# Mutating a nanobody against an Orchidvirus protein

The target was the helix-turn-helix DNA binding domain protein from Orchidvirus.

Target sequence, possibly a single domain: MKVTVTQEHIDKGKPWEICNCPIALALKEKGFANVEVSTLAISVGKNNQALLNHYSVPSIAKQFIKAFDDGQTVEPFEFETRRYNNED

Starting nanobody, numbered sequentially along the chain: EVQLVESGGGLVQPGRSLTLSCAASGFTISNYPMGWYRQAPGKQRELVAAIIFGRAQYADSVKGRFTISRDNAKNSIYLQMNSLRPEDTALYYCAALGHDLSEAKYWGQGTQVTVSS

Modelled complex:
């Protein structure tokens, strides 16, 4: 899955908030209902349900997360990720 | 002003229980993973428990004995510590965590737990 983080996601995203950061907003825009972003995994699910689908977090995304949380200027980017919940 | 204030520490005998509380002010805990860390003298600070909205994670050394809980209405988290052991003796910190549970945005001052005969 390709995730595209736009300037709008950056402008609206909140630092340190794992469900409202720029990557989380980009995933919500793709149609995921419940999103939690960590440096270990991107987790998605329906509201009020367990987060059953987990996606890898590549180093470019980890670097973005840290830069944004530290208050650095960041630019739009995209990254590839893979689901690994259940059978991976 | 952001504050995390721990309470409920003390001196207890092995096998007893304590409940730690952490009250947050100046921010809303519902937007953050929250956690309890501890640091014993001469040791590195370690994560004891974290609550990620509705899910909890625990250090292996405390699983089955400790329970973290969150009360968003009171802007507080709690740590129920049962079957305490001398090796649980430490300064216990409340923390507001981020994308990496090993990093905290806000720290409390700590509350001392001492488990001794």
């Amino acid at each position: 899955m390709k995730v595209t983080v736009t300037q709008e996601h950056i402008d609206k995203g909140k630092p340190w908030e794992i469900c409202n950061c720029p990557i989380a907003l980009a995933l919500k825009e793709k149609g995921f209902a419940n999103v939690e972003v960590s440096t270990l995994a991107i987790s998605v699910g329906k509201n009020n349900q367990a987060l059953l689908n987990h996606y890898s977090v590549p180093s470019i995304a980890k670097q973005f997360i840290k830069a944004f949380d530290d208050g650095q200027t960041v630019e739009p980017f995209e990254f590839e990720t893979r689901r690994y919940n259940n059978e991976d | 002003e952001v504050q995390l204030v721990e309470s409920g520490g003390g001196l207890v005998q092995p096998g007893r229980s304590l409940t730690l509380s952490c009250a947050a002010s100046g921010f809303t805990i519902s937007n953050y993973p929250m956690g309890w860390y501890r640091q014993a003298p001469g040791k590195q600070r370690e994560l004891v428990a974290a609550i990620i909205f509705g899910r909890a994670q625990y250090a292996d050394s405390v699983k089955g004995r400790f329970t973290i809980s969150r009360d968003n209405a009171k802007n507080s988290i709690y740590l129920q510590m049962n079957s305490l052991r001398p090796e649980d003796t430490a300064l216990y910190y409340c923390a507001a965590l981020g994308h990496d549970l090993s990093e905290a945005k806000y720290w409390g001052q700590g509350t001392q737990v001492t488990v001794s005969s």

None of these binders was made or tested, and their structures and binding outcomes are all computed predictions.

## CDR3 and CDR1 around target W16

The first mutant combined G98Q and A104K in the binder's CDR3, where G98 had grazed target W16 and I18, and A104 had just reached W16. It came out behind the starting design in the prediction. No reliable bound structure emerged, so the cause was unclear, though both mutations added bulk near the tryptophan. The starting design remained the current lead.

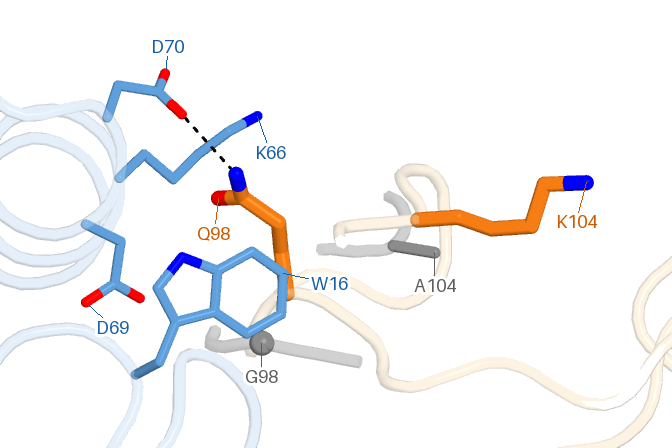
G98Q and A104K near target W16, K66, D69 and D70, with the old binder laid onto the new pose, old side chains gray, new ones orange and target residues blue. Only one of the repeated predictions is pictured each time, with dashes for its possible hydrogen bonds; the discussion ignores those that don't recur across predictions.

A104F and K105V changed two CDR3 neighbors, the alanine that brushed target W16 and the lysine that rested against it. The prediction put this mutant behind the current lead. Its position on the target was uncertain, and neither mutation could be blamed alone, but offering the tryptophan more hydrophobic surface was apparently not enough.

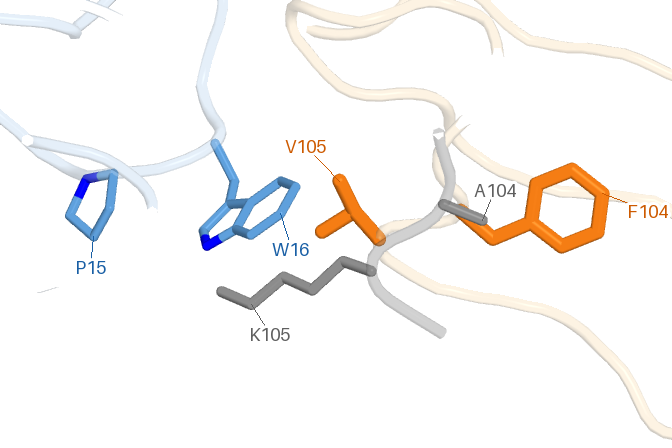
A104F and K105V beside target P15 and W16.

G98S, alone, put a small polar side chain where glycine had skimmed target W16 and I18. This mutant came out behind in the prediction and could not be placed with confidence. Glycine fits tight spaces and allows unusual backbone angles, so a penalty for something as small as serine suggested that CDR3 relied on one of those properties.

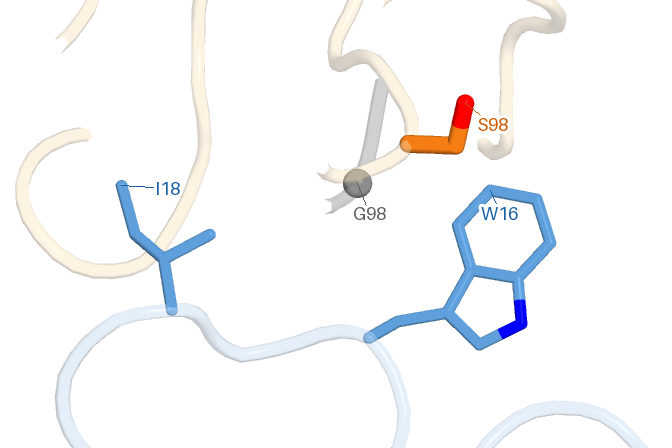
G98S with target W16 and I18.

In CDR1, Y32S removed a ring that had lain against target W16. In the prediction, it fell behind the current lead. The new contacts could not be read reliably, but serine probably failed to replace the broad surface that one aromatic ring offers another.

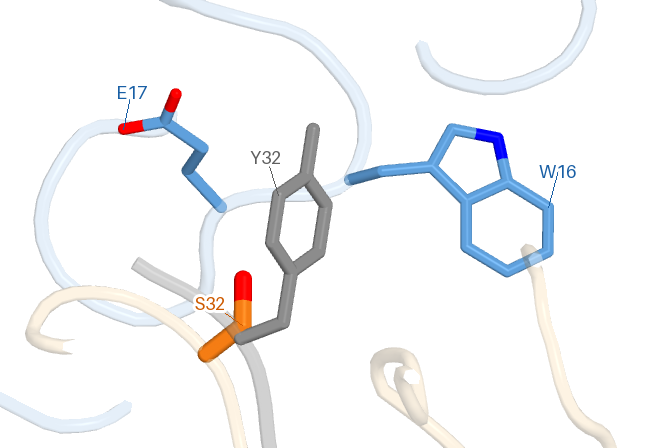
Y32S next to target W16 and E17.

## The surface at target E36 and I18

R55N replaced a CDR2 arginine that had formed a salt bridge with target E36. The mutant came out ahead in the prediction and became the current lead. N55 made no lasting contact with the target, but binder N31 gained a hydrogen bond to target E17 and a backbone-to-backbone bond with I18. Exposed salt bridges often contribute little because water competes for both charges, and releasing this one may have let CDR1 settle more favorably.

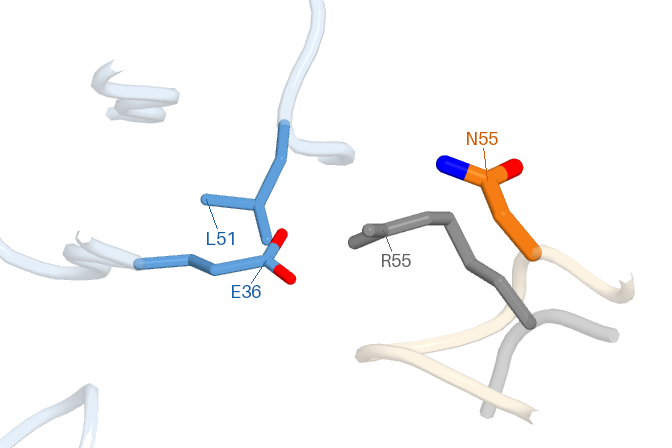
R55N with target E36 and L51.

With N55 carried forward, the next mutant paired P33A and Q57Y. Binder P33 had leaned on target I18, while Q57 had no regular partner. The pair came out behind in the prediction. No dependable complex was available to explain why, although a smaller side chain at position 33 may have covered I18 less well.

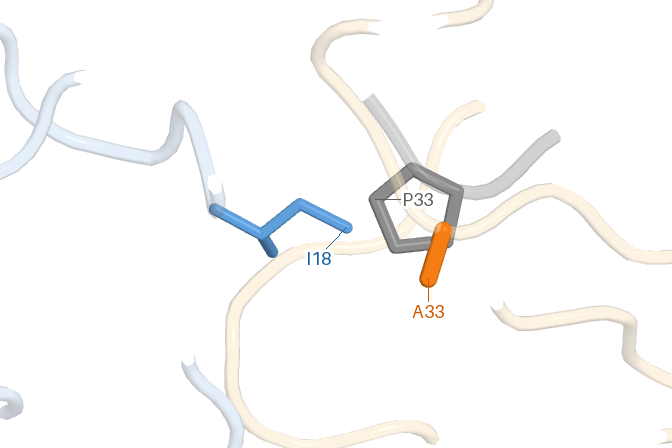
P33A beside target I18.

## CDR3 between target W16 and K66

E103T shortened and neutralized a CDR3 glutamate that had touched target W16 and formed a salt bridge with K66. The prediction placed it behind the current lead. T103 kept the tryptophan contact but lost the bridge. Binder H99 also shifted, giving up packing against target W16, I18 and C21 for new contacts with T39 and K66, so the glutamate may have helped position the loop.

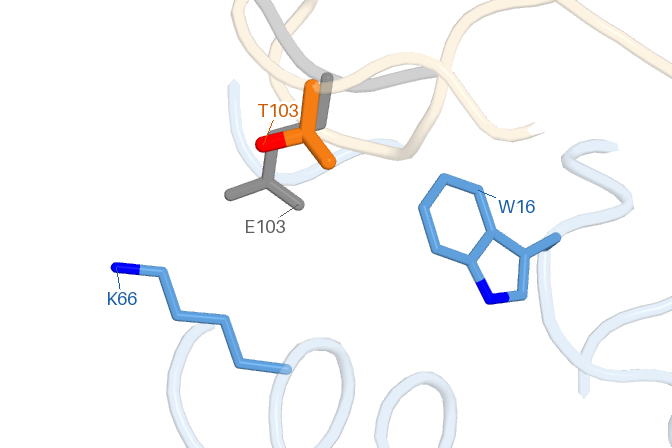
E103T with target W16 and K66.

P33A and E103T were then combined, replacing the proline on target I18 and the glutamate that met W16 and K66. This mutant also came out behind in the prediction. A33 scarcely reached I18, and T103 again touched W16 without bridging to K66. A new contact between binder D100 and target T39 apparently did not make up for those losses.

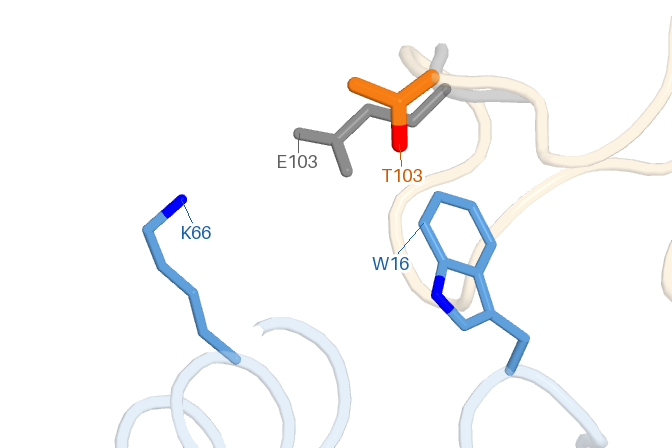
E103T in the double mutant, near target W16 and K66.

## Along the target from E36 to T39

I52F and H99S altered CDR2 and CDR3 together. Binder I52 had touched target E36. H99 had nestled among target W16, I18, C21, V37, S38 and I65, hydrogen bonding to D69 and, backbone to backbone, to T39. The mutant came out far behind in the prediction, with no trustworthy binding arrangement. Serine probably left the histidine's pocket underfilled, though the larger F52 could also have interfered.

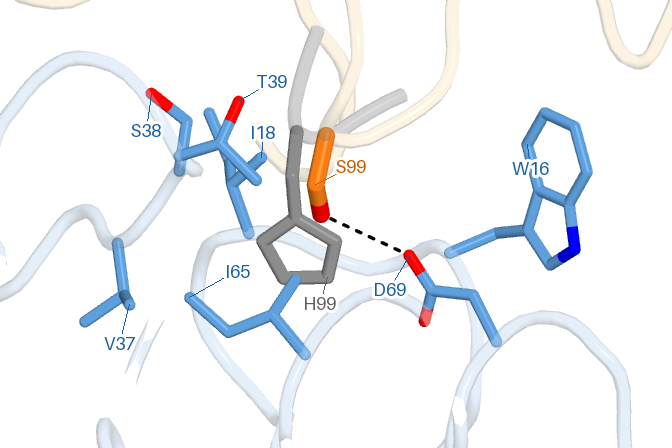
H99S among target W16, I18, V37, S38, T39, I65 and D69.

P33F and F53H replaced the CDR1 proline on target I18 and a CDR2 phenylalanine that, in the current lead, touched only E36. This pair came out far ahead in the prediction and joined N55 in the current lead. F33 spanned target I18, E36, V37 and S38. H53 lay against E36, V37, S38, A41 and S43 and hydrogen bonded to both serines. Binder H99 also gained hydrogen bonds to target T39 and the backbone of E17.

The likely explanation was that the phenyl ring covered surface beyond proline's reach, while histidine, a flat ring with polar nitrogens, suited a patch bearing hydroxyl groups. Neither mutation was tried alone, so the credit belonged to the pair.

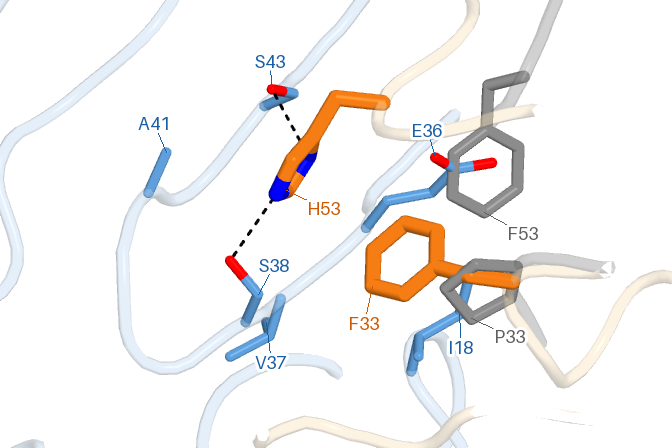
P33F and F53H with target I18, E36, V37, S38, A41 and S43, the old binder laid onto the new pose.

H53V and K105V put valines in place of the histidine bonded to target S38 and S43 and the lysine lying on W16. The prediction left this mutant far behind the current lead, and its contacts were too uncertain to interpret. Valine lacks both histidine's hydrogen bonding groups and lysine's reach, so either loss may have mattered.

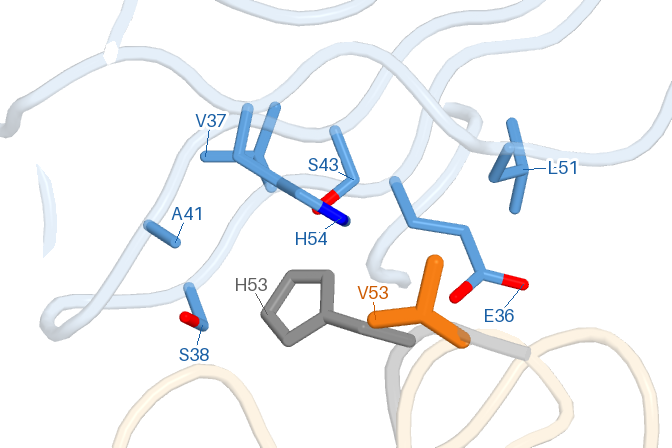
H53V near target E36, V37, S38, A41 and S43.

## CDR1 beside target E17

N31E and L101D introduced two acidic side chains. Binder N31 had touched target E17 and C19, hydrogen bonding to E17 and to the backbone of I18, while L101 had packed against L40. In the prediction, the mutant came out behind. E31 kept the backbone bond but brought its negative charge close to E17, D101 hardly met L40, and binder F33 lost target V37. Charge repulsion and poorer hydrophobic packing were both plausible costs.

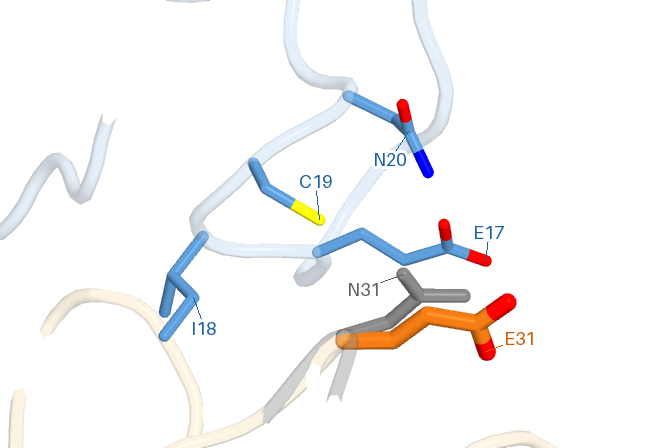
N31E with target E17, I18, C19 and N20.

N31L swapped the same asparagine, with its contacts to target E17, I18 and C19, for a nonpolar residue of similar size. It came out about level with the current lead in the prediction and was not adopted. L31 lost the E17 hydrogen bond and the C19 contact but still packed against E17 and bonded to the I18 backbone. The polar side chain therefore seemed dispensable.

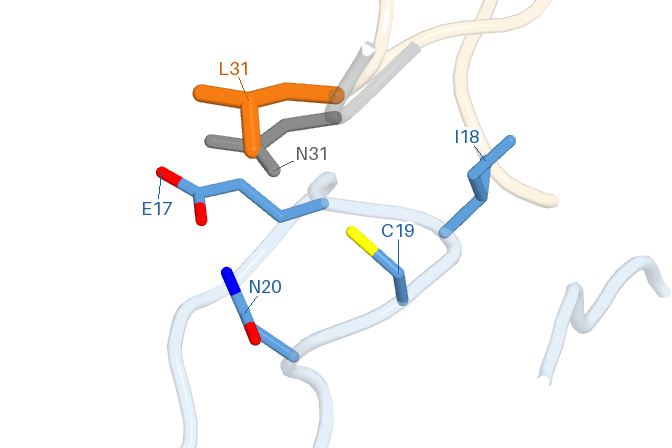
N31L beside target E17, I18, C19 and N20.

N31Q lengthened the side chain whose amide had bonded to target E17. The prediction showed essentially a tie, and the current lead kept N31. Q31 preserved the bonds to target E17 and I18 but no longer touched C19, while binder H99 gained packing against E17. This position probably tolerated neutral replacements because its backbone bond needed no particular side chain.

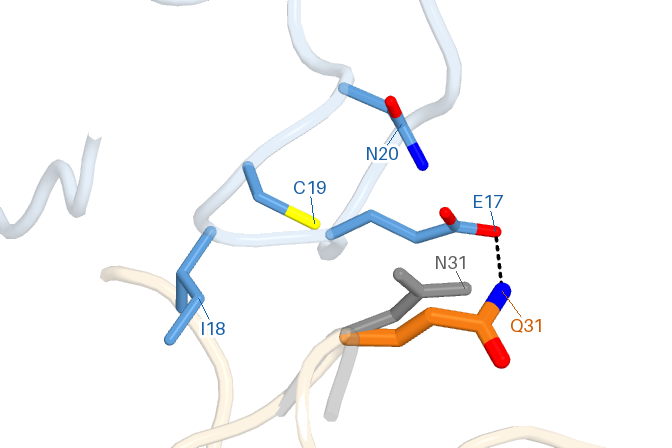
N31Q near target E17, I18, C19 and N20.

## Binder H99 and the surrounding loops

G98A and D100R flanked binder H99, where glycine had lightly touched target W16 and I18, and aspartate had grazed T39 and K66. The mutant came out far behind in the prediction. A98 packed against target W16, R100 formed a salt bridge with D70, and H99 added contacts. However, binder N31 lost its hydrogen bond to target E17, and F33 lost E36 and V37. The gains in CDR3 may have come at the expense of CDR1's fit.

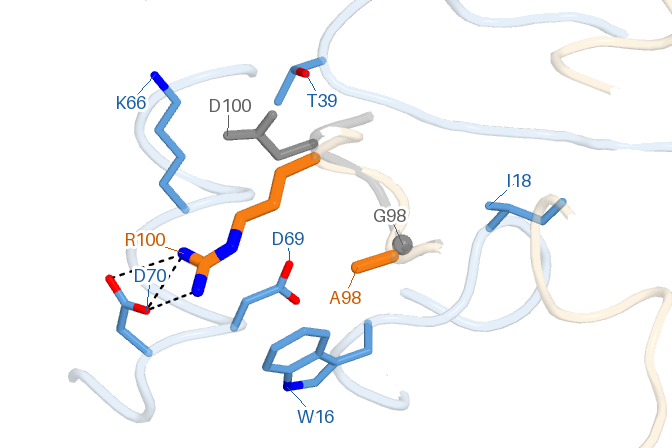
G98A and D100R with target W16, I18, T39, K66, D69 and D70.

G98L and H99I placed aliphatic side chains at the glycine bordering target W16 and I18 and the pocket histidine bonded to E17, T39 and D69. Together they landed far behind the current lead in the prediction. L98 met W16, and I99 occupied much the same pocket but made none of the hydrogen bonds. Binder F33 also lost target V37, and E103 lost W16. Filling the pocket without polar bonds may have been insufficient, although replacing G98 could also account for the decline.

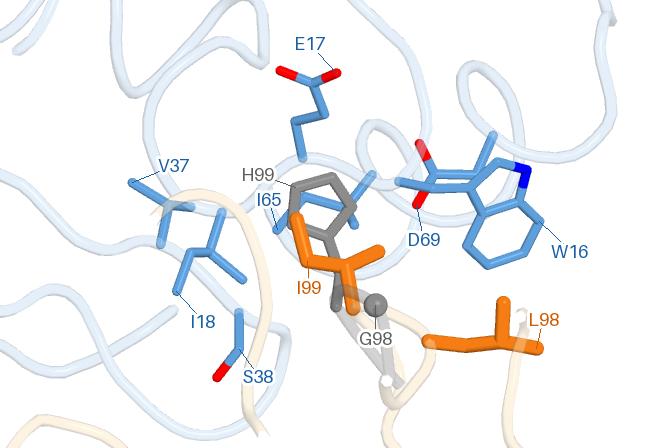
G98L and H99I among target W16, E17, I18, V37, S38, I65 and D69.

Y32H and H53F exchanged one ring for another at two sites. Binder Y32 had rested on target W16 and E17, and H53 had hydrogen bonded to S38 and S43. The prediction put the mutant behind. H32 kept W16 and bonded to its backbone but lost E17. F53 touched target E36, A41, S43 and H54 without bonding to either serine, and binder H99 lost a hydrogen bond to T39. This was consistent with the serine patch preferring a polar ring, though Y32H may have shared the cost.

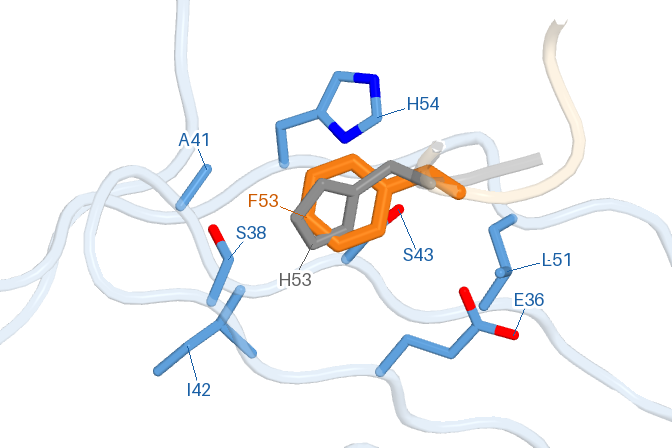
H53F with target E36, S38, A41, S43 and H54.

L97G and E103T trimmed two CDR3 residues, a leucine at the fringe of target I18 and the glutamate against W16. This mutant came out far behind in the prediction. Both new residues only brushed W16, and binder H99 lost its bond to the backbone of target E17, although binder H53 gained one to E36. A second glycine beside G98 may have loosened the loop, but E103T had already been unfavorable alone in an earlier lead.

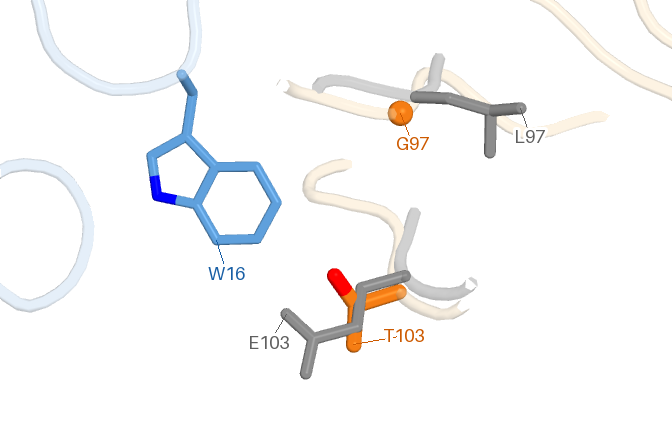
L97G and E103T near target W16.

D100L and A104D moved a negative charge along CDR3, replacing the aspartate that skimmed target T39 and K66 and the alanine at the edge of W16. In the prediction, this mutant ended up far behind the current lead. L100 packed against K66 and D104 remained marginal, while binder H99 gained target S38 and F33 lost V37. These modest contact changes did not explain so large a setback.

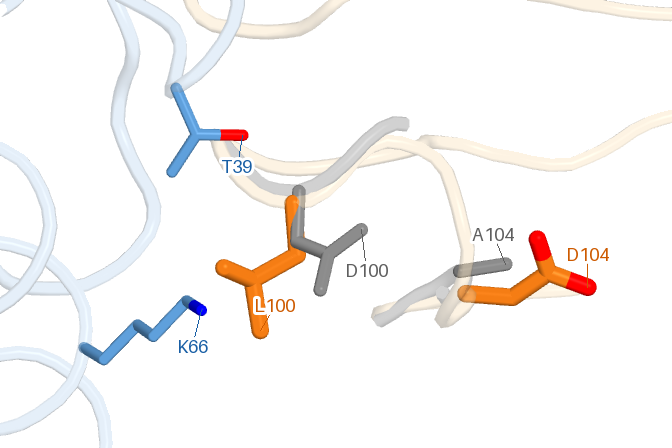
D100L and A104D with target T39 and K66.

## The interface as a whole

The best design carried R55N, P33F and F53H. It came out far ahead of the starting nanobody in the prediction, and its interface was modelled with confidence.

Its sequence: EVQLVESGGGLVQPGRSLTLSCAASGFTISNYFMGWYRQAPGKQRELVAAIIHGNAQYADSVKGRFTISRDNAKNSIYLQMNSLRPEDTALYYCAALGHDLSEAKYWGQGTQVTVSS

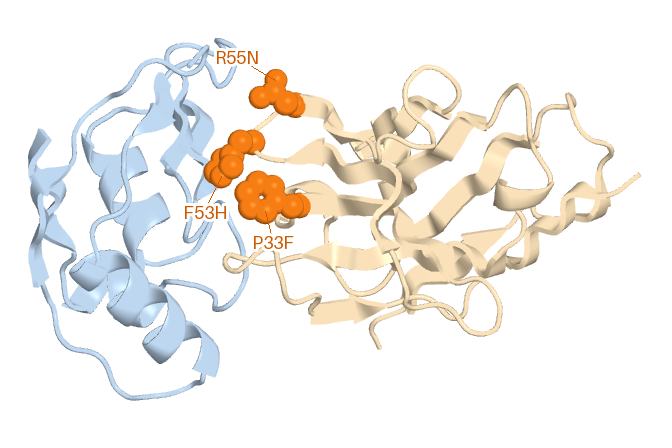
The whole final complex, with the target pale blue, the binder pale orange and the side chains changed by P33F, F53H and R55N as orange spheres.

The predictions favored an interface built around three binder rings. H99 filled the pocket lined by target W16, I18, C21, V37 and I65 while hydrogen bonding to E17, T39 and D69. A large hydrophobic ring at position 33, spanning target I18 and E36 to S38, was favored together with a hydrogen bonding ring at 53, facing S38 and S43.

Around that core, the favored binder surrounded target W16 with aromatic Y32 and the long side chains of E103 and K105, and met target L40 with hydrophobic L101. Position 31 accepted asparagine, glutamine or leucine, each keeping the backbone bond to target I18. At position 55, neutral asparagine was preferred to arginine despite the lost salt bridge.

The predictions argued against replacing G98, shrinking Y32 to serine or changing E103 to threonine. With less certainty, since the evidence came from double mutants, they also disfavored removing H53 or H99, replacing L97 or D100, and placing acids beside target E17 or L40. Above all, they favored keeping the three loops seated together, since an extra contact in CDR3 did not improve predicted binding when CDR1 lost part of its fit.